The target was the galactitol-specific IIA component of a PTS system from Anaerostipes, possibly a single domain of that protein: MEQIFREDFIWLDETFKDRDQFFEVIGNRLCEKGTVKESFADALKKREEVYPTGLKTEAFEIAIPHTDVEHVNEASISFVRFKEPVLFSHMGEPEIQVNAKFAFVLGVKEPSQQVEVLSTLVSLISDEHEMKQLKVLQSPEQISTLLNQFFTDHM

The starting design was an 86-residue minibinder: MRRRRERRRLLGVLKKLASLMGVEAIVEEDEDGVDIYLRRSRGSRSSRRSGLRPQHVAYFPLEEFEEDPFTIFERFLKPLRKFLKQ

Here is the predicted structure of the unmutated complex.
Amino acid sequence: MEQIFREDFIWLDETFKDRDQFFEVIGNRLCEKGTVKESFADALKKREEVYPTGLKTEAFEIAIPHTDVEHVNEASISFVRFKEPVLFSHMGEPEIQVNAKFAFVLGVKEPSQQVEVLSTLVSLISDEHEMKQLKVLQSPEQISTLLNQFFTDHM
Amino acid sequence: MRRRRERRRLLGVLKKLASLMGVEAIVEEDEDGVDIYLRRSRGSRSSRRSGLRPQHVAYFPLEEFEEDPFTIFERFLKPLRKFLKQ
């Protein structure tokens, strides 16, 4: 199976002014890699305003930003660990603040892949041990290995 | 046929996400569509009474699951948000 979590799509201990700057930066990086269109960053911003993706889990808070498939050229998932939490709204209760420690930016097109990714991500964020590992691992290689193994085991 | 497996997985995702929000989602599929029932699953013995009977909150025709899964996901969130405001 092709690796879903490539090392060059993993960014650790990044700092962003706010959520919109995060989306601009990540969208531009992905666009430069050719995996998304120039429209992806703005589409993320607009969609997040209507359908927030912030979640509270047993370990800590995260977000799973995504947008319409038309903005995606090639499938990728980006893992971003924030040095300082980035503020999101809660997926179910938009008035609730979510101080996201991680973001999983989803850039997948195929319906079966979208379902698989969502299913496996929900299992991952519910696994306190794995989430704690993602907080402390120091290299994109270690993060990539952990995530790809988890996805292989749960697919 | 391939859509049935994807639909069941997506419904499983929706149930897990509801659970993270303190909500039990009960999904009943028949030949024409999917009914969604919700109840709070939280905490104390006193909150148990408010969750005794699941509330019917949505019906999705099977044709709706032909849409992009992210779009179907968004459509589930609407009744979930409404329920959480109660």
């Amino acid at each position: 199976m092709e690796q879903i979590f490539r090392e060059d799509f993993i960014w650790l201990d990044e700092t962003f002014k706010d959520r919109d700057q995060f989306f601009e930066v990540i969208g531009n990086r992905l666009c430069e890699k050719g995996t998304v269109k120039e429209s992806f960053a703005d589409a993320l911003k607009k969609r997040e305003e209507v359908y927030p993706t912030g979640l509270k889990t047993e370990a800590f808070e995260i977000a799973i930003p995504h947008t319409d498939v038309e903005h995606v050229n090639e499938a990728s998932i980006s893992f971003v660990r924030f040095k300082e939490p980035v503020l999101f709204s809660h997926m179910g209760e938009p008035e609730i603040q979510v101080n996201a420690k991680f973001a999983f930016v989803l850039g997948v097109k195929e319906p079966s892949q979208q379902v698989e990714v969502l299913s496996t991500l929900v299992s991952l964020i519910s696994d306190e041990h794995e989430m704690k590992q993602l907080k402390v691992l120091q290299s994109p290689e270690q993060i990539s290995t952990l995530l790809n193994q988890f996805f292989t085991d749960h697919m | 046929m391939r859509r049935r497996r994807e639909r069941r997985r997506l419904l499983g995702v929706l149930k897990k996400l509801a659970s993270l929000m303190g909500v039990e989602a009960i999904v009943e599929e028949d030949e024409d569509g999917v009914d969604i029932y919700l109840r709070r699953s939280r905490g104390s013995r006193s909150s148990r009474r408010s969750g005794l009977r699941p509330q019917h909150v949505a019906y999705f025709p099977l044709e709706e699951f032909e849409e992009d899964p992210f779009t179907i996901f968004e459509r589930f969130l609407k009744p979930l948000r409404k329920f959480l405001k109660q």

The site included a helical stretch of the target from Pro111 to Ser126, with exposed aliphatic side chains at Val115, Leu118, Val122 and Ile125. The binder's first helix lay along this stretch. Its third helix reached from there past the target's His66 and Arg47 to the loop around Met91. All structures and outcomes here were computed, so no statement about binding rests on experiment.

The first variant, p.Met21Tyr + p.Lys85Asp, ranked lower than the start. Met21 had rested against the target's His90, Met91 and Gly92, whereas tyrosine hydrogen-bonded to the backbone of target Lys56. The pose shifted, and binder Leu17 lost target Leu55 and Val122. Neither residue at position 85 held a steady contact. The new polar bond may have been poor compensation for the lost packing.

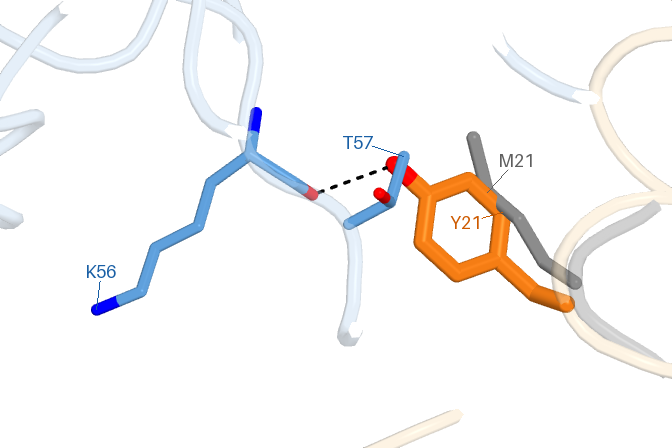
Position 21 in p.Met21Tyr is shown near target Lys56 and Thr57, with the old binder laid onto the new pose, the old side chain gray, the new one orange and the target's residues blue. Only one of the repeated predictions is pictured each time, with dashes for its possible hydrogen bonds; a bond that most other predictions lack is treated as absent in the text.

With p.Leu20Phe + p.Arg81Gln, the modelled interaction became much weaker. Phenylalanine kept leucine's contact with target Ile125 and added Thr57 and Ser126. Glutamine, like arginine, hydrogen-bonded to the backbone of target Met91 and touched Gly92 and Pro94. Binder Asp68 lost its hydrogen bond to target Gln114, but the contacts did not explain so large a drop.

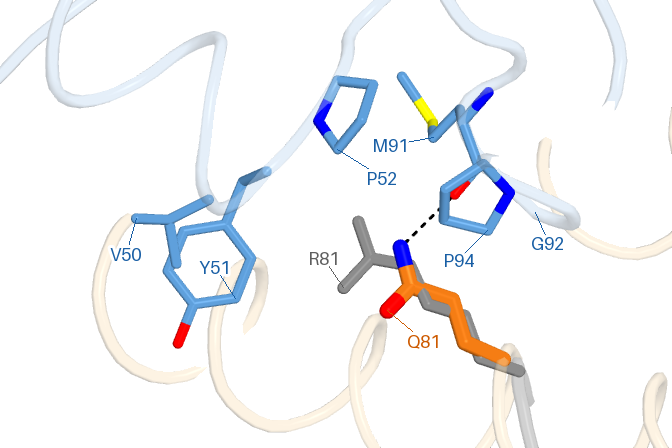
The p.Arg81Gln replacement is shown with target Tyr51, Met91, Gly92 and Pro94.

The pair p.Leu20Gln + p.Met21Ser brought a large predicted loss, and the model could not place the binder reliably. Leu20 had covered target Ile125, and Met21 the Met91 loop. Making both polar probably removed too much hydrophobic surface from this end of the first helix.

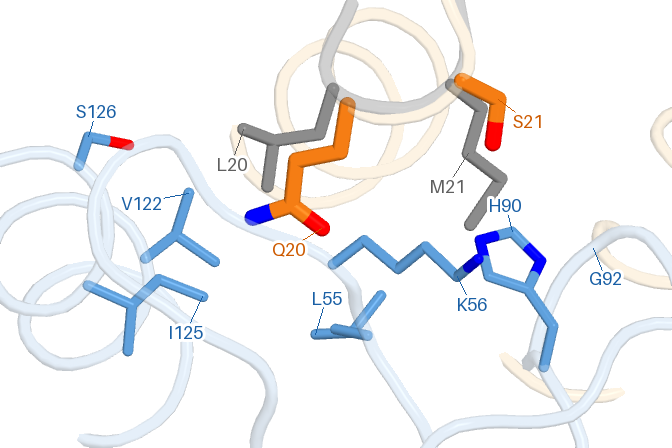
The p.Leu20Gln + p.Met21Ser variant is laid onto the earlier pose near target Leu55, His90, Val122 and Ile125.

The variant p.Val13Arg + p.Glu74Ala ranked far lower, also without a dependable pose. Val13 had sat against target Leu118 and Ser119, where a long, charged side chain would plausibly fit badly. Alanine also lacked the carboxylate with which Glu74 had formed a salt bridge to target Arg47. The two effects could not be separated.

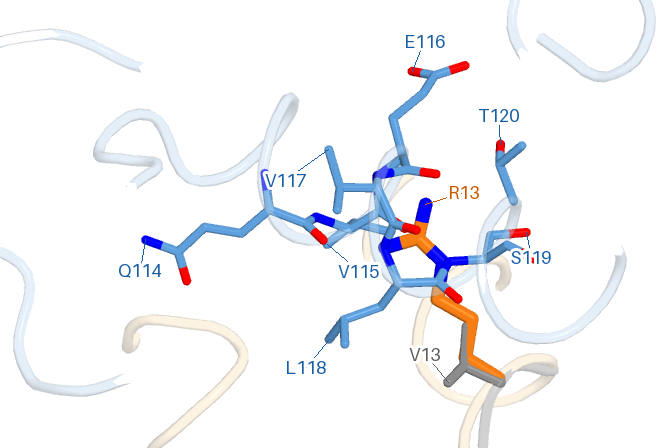
The p.Val13Arg replacement is laid onto the earlier pose beside target Val115, Leu118 and Ser119.

For p.Arg9Lys + p.Leu17Tyr, the predicted effect was positive, and the variant became the running best. Lysine preserved arginine's contact with target Val115 and its salt bridge to Glu116. Tyrosine kept target Val122 and exchanged Leu55 for Ile125, its ring offering a broad face to these aliphatic residues. The pose shifted, bringing binder Val13 against target Val122 and taking Met21 off the Met91 loop. Better coverage of the target helix may have accounted for the gain.

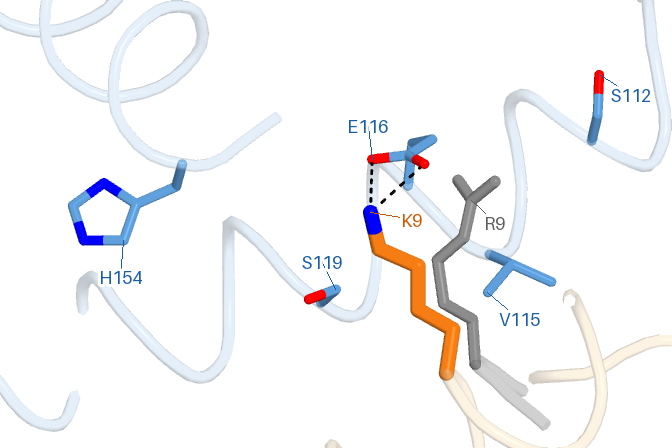
The p.Arg9Lys replacement is shown with target Ser112, Val115 and Glu116.

By the model, p.Leu10Arg + p.Glu74His was much less likely to bind. Leu10 had only grazed target Val115 and Leu118. Arginine pressed against Val115, while neighboring binder Lys9 lost that residue and its salt bridge to Glu116. Glu74, by then against target Met91 and Gly92, gave way to a histidine touching Tyr51, Pro52 and Met91. A bulky cation beside a hydrophobic patch may have displaced Lys9.

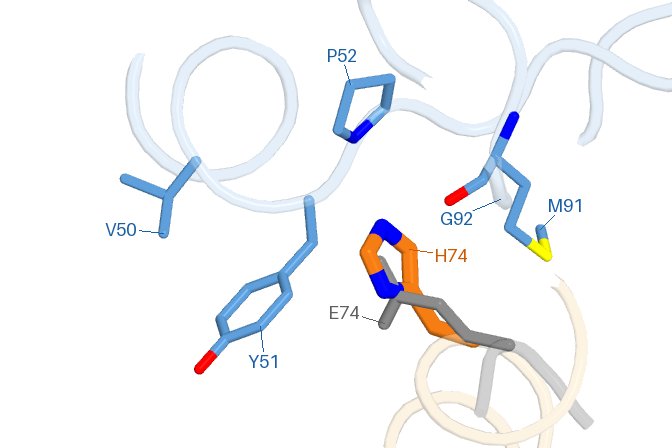
The p.Glu74His replacement is shown with target Tyr51, Pro52, Met91 and Gly92.

The combination p.Glu6Met + p.Arg81Met ranked higher and was carried forward. Glu6 had touched only target Ser112, while methionine also reached Pro111 and Val115, nonpolar neighbors suited to its flexible, uncharged chain. Met81 lay against target His90, Gly92 and Glu93, giving up arginine's salt bridge to Glu93 and contact with Ile96. Binder Leu10 also settled against target Val115. Added nonpolar packing seemed to outweigh the lost charge pairing, though neither methionine was tested alone.

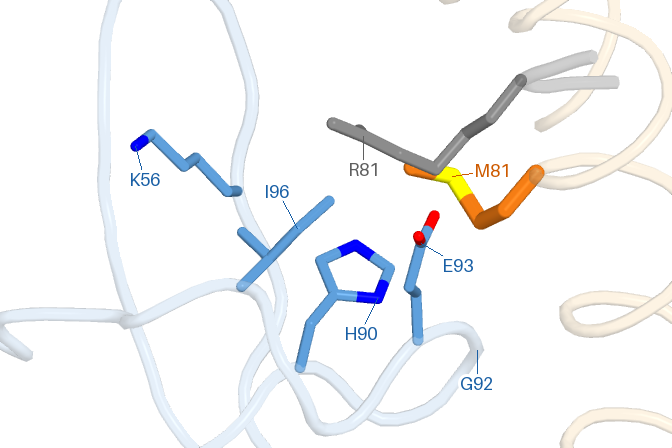
The p.Arg81Met replacement is shown with target His90, Gly92, Glu93 and Ile96.

A large predicted loss followed p.Tyr17Glu + p.Met81Arg, which left the binder's placement uncertain. Arg81 had already been compatible with a defined pose, so suspicion fell mainly on Glu17. It put a carboxylate where the tyrosine ring had covered target Val122 and Ile125, neither of which could compensate a charge.

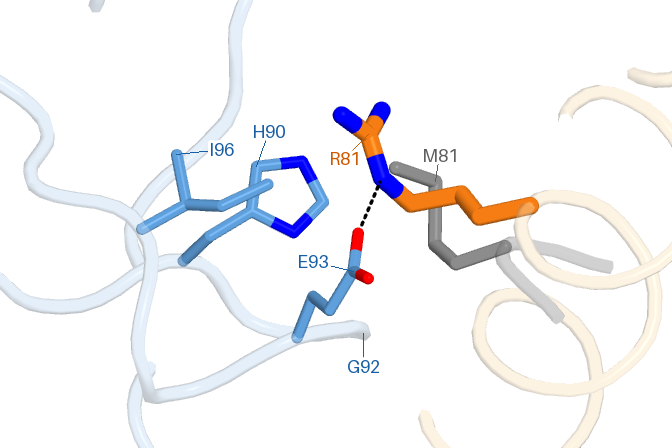
The p.Met81Arg replacement is shown with target His90, Gly92, Glu93 and Ile96.

The modelled interaction weakened sharply with p.Phe70Thr + p.Lys85Asn. Phe70 had nestled among target His66, Leu106, Gln114 and Leu118, but threonine merely brushed His66 and Gln114, probably leaving the space underfilled. Lys85 had by then formed a salt bridge with target Glu93, which neutral asparagine could not maintain. Either loss could have contributed.

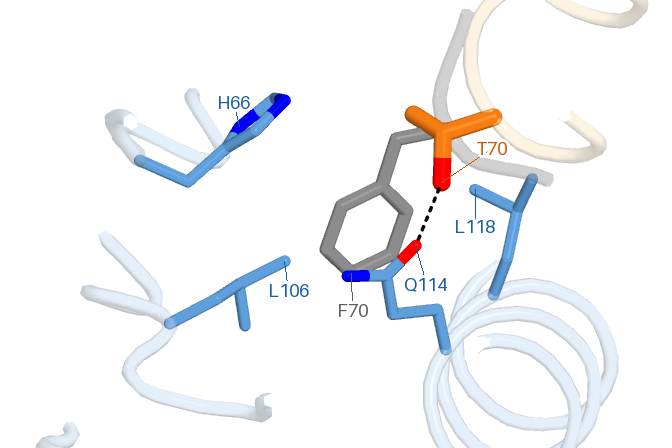
The p.Phe70Thr replacement is shown with target His66, Leu106, Gln114 and Leu118.

The predicted effect of p.Leu77Phe + p.Lys85Phe was strongly negative. Phe77 extended leucine's contact with target Met91 to Leu55 and His90, but binder Phe73 lost Leu55, suggesting that the rings competed for space. Phe85 traded the salt bridge with target Glu93 for contact with Ile96. Extra hydrophobic bulk was evidently not sufficient in itself.

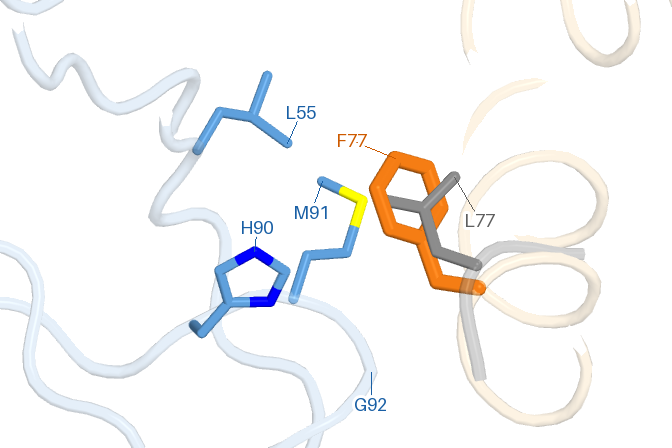
The p.Leu77Phe replacement is shown with target Leu55, His90, Met91 and Gly92.

The variant p.Met21Glu + p.Leu77Val gave a predicted gain and became the running best. Position 21 was now peripheral, with methionine and glutamate alike only skimming target Lys56. The smaller valine retained target Met91, while binder Phe70 gained contact with target Val108 and a backbone hydrogen bond to Gln114. Less bulk at 77 may have let the third helix seat better, although a contribution from Glu21 could not be excluded.

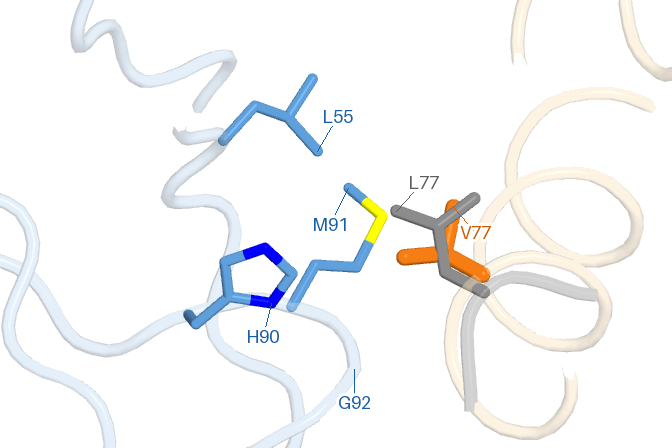
The p.Leu77Val replacement is shown with target Leu55, His90, Met91 and Gly92.

With p.Lys16Arg + p.Thr71Leu, the ranking was essentially unchanged, and the running best stayed. Arginine reproduced lysine's contact with target Val122 and hydrogen bond to Ser123, as might be expected of another long chain with a donor at its tip. Both residues at 71 made only glancing contact with target Arg47.

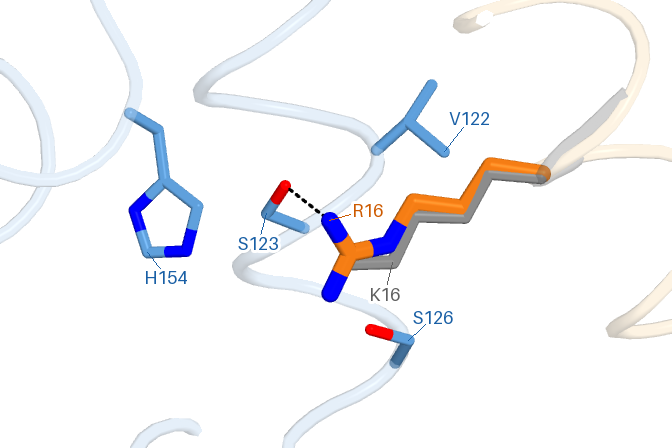
The p.Lys16Arg replacement is shown with target Val122, Ser123, Ser126 and His154.

The pair p.Lys9Arg + p.Glu66Met was predicted to be roughly neutral and was not retained. Arginine kept a hydrogen bond to the backbone of target His154 and contact with Met155, but lost Val115 and the Glu116 salt bridge. Binder position 66 remained at the fringe of target Pro111. The tolerance of arginine hinted that Tyr17 had mattered more than Lys9 in their joint gain.

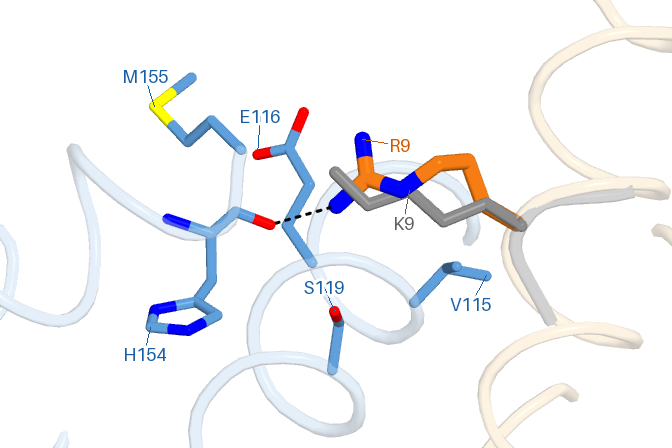
The p.Lys9Arg replacement is shown with target Val115, Glu116, His154 and Met155.

The modelled interaction held about level with p.Lys16Arg + p.Glu74His, leaving the running best in place. Arg16 again matched lysine's contacts. Glu74 had by then formed a salt bridge with target Arg47 and a hydrogen bond to His66. Histidine instead lay against target Tyr51 and Met91 and bonded to the latter's backbone, while binder Thr71 took up a hydrogen bond to Arg47. This tolerance pointed to Arg10 as the likelier cause of the earlier loss involving His74, although the background had changed.

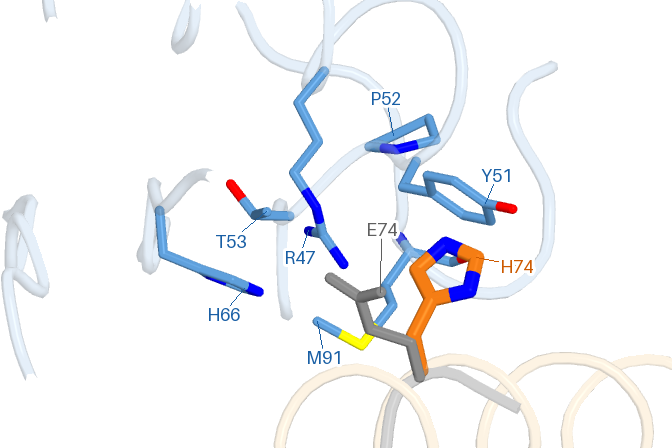
The p.Glu74His replacement is shown with target Arg47, Tyr51, His66 and Met91.

The variant p.Glu67Leu + p.Phe73Lys ranked far lower, and no trustworthy pose emerged. Glu67 had scarcely reached target Pro111, whereas Phe73 had spanned target Leu55, Met91, Leu118 and Val122. Exchanging its ring for a charge within this hydrophobic cluster was the more probable cause.

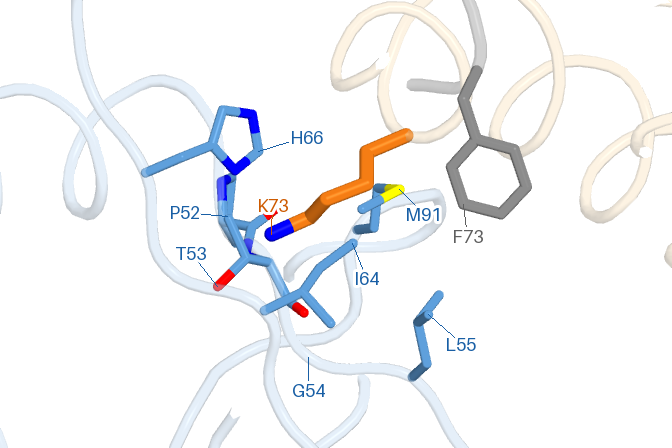
The p.Phe73Lys replacement is laid onto the earlier pose near target Leu55, Ile64, His66 and Met91.

The best design overall carried p.Glu6Met + p.Arg9Lys + p.Leu17Tyr + p.Met21Glu + p.Leu77Val + p.Arg81Met. It ranked far higher than the start and had a confidently predicted interface: MRRRRMRRKLLGVLKKYASLEGVEAIVEEDEDGVDIYLRRSRGSRSSRRSGLRPQHVAYFPLEEFEEDPFTIFERFVKPLMKFLKQ

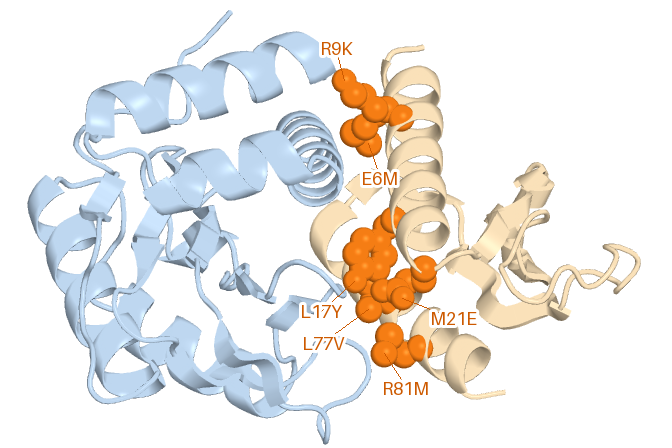
The final complex is shown with the target pale blue, the binder pale orange and the side chains that differ from the start as orange spheres.

Taken together, the predictions favored a hydrophobic center on the binder. Aromatic rings at 70 and 73 flanked target Leu118, with Pro69 against Pro111 and Val115. Along the first helix, Met6, Leu10, Val13, Tyr17 and Leu20 covered the target from Pro111 to Ile125. Beside the Met91 loop, the favored design had a small aliphatic residue at 77 and methionine at 81.

Charge was best placed around the rim: lysine or arginine at 9 and 16, facing target Glu116 and Ser123, and lysine at 85, facing Glu93. Position 74 accepted glutamate or histidine. Because replacements were always paired, the cautions remained inferences. The predictions argued against charge at 10, 13, 17 or 73, against shrinking Phe70, against making 20 and 21 polar together in the starting pose, and against phenylalanine at 20 or 77, where added contacts accompanied large predicted losses.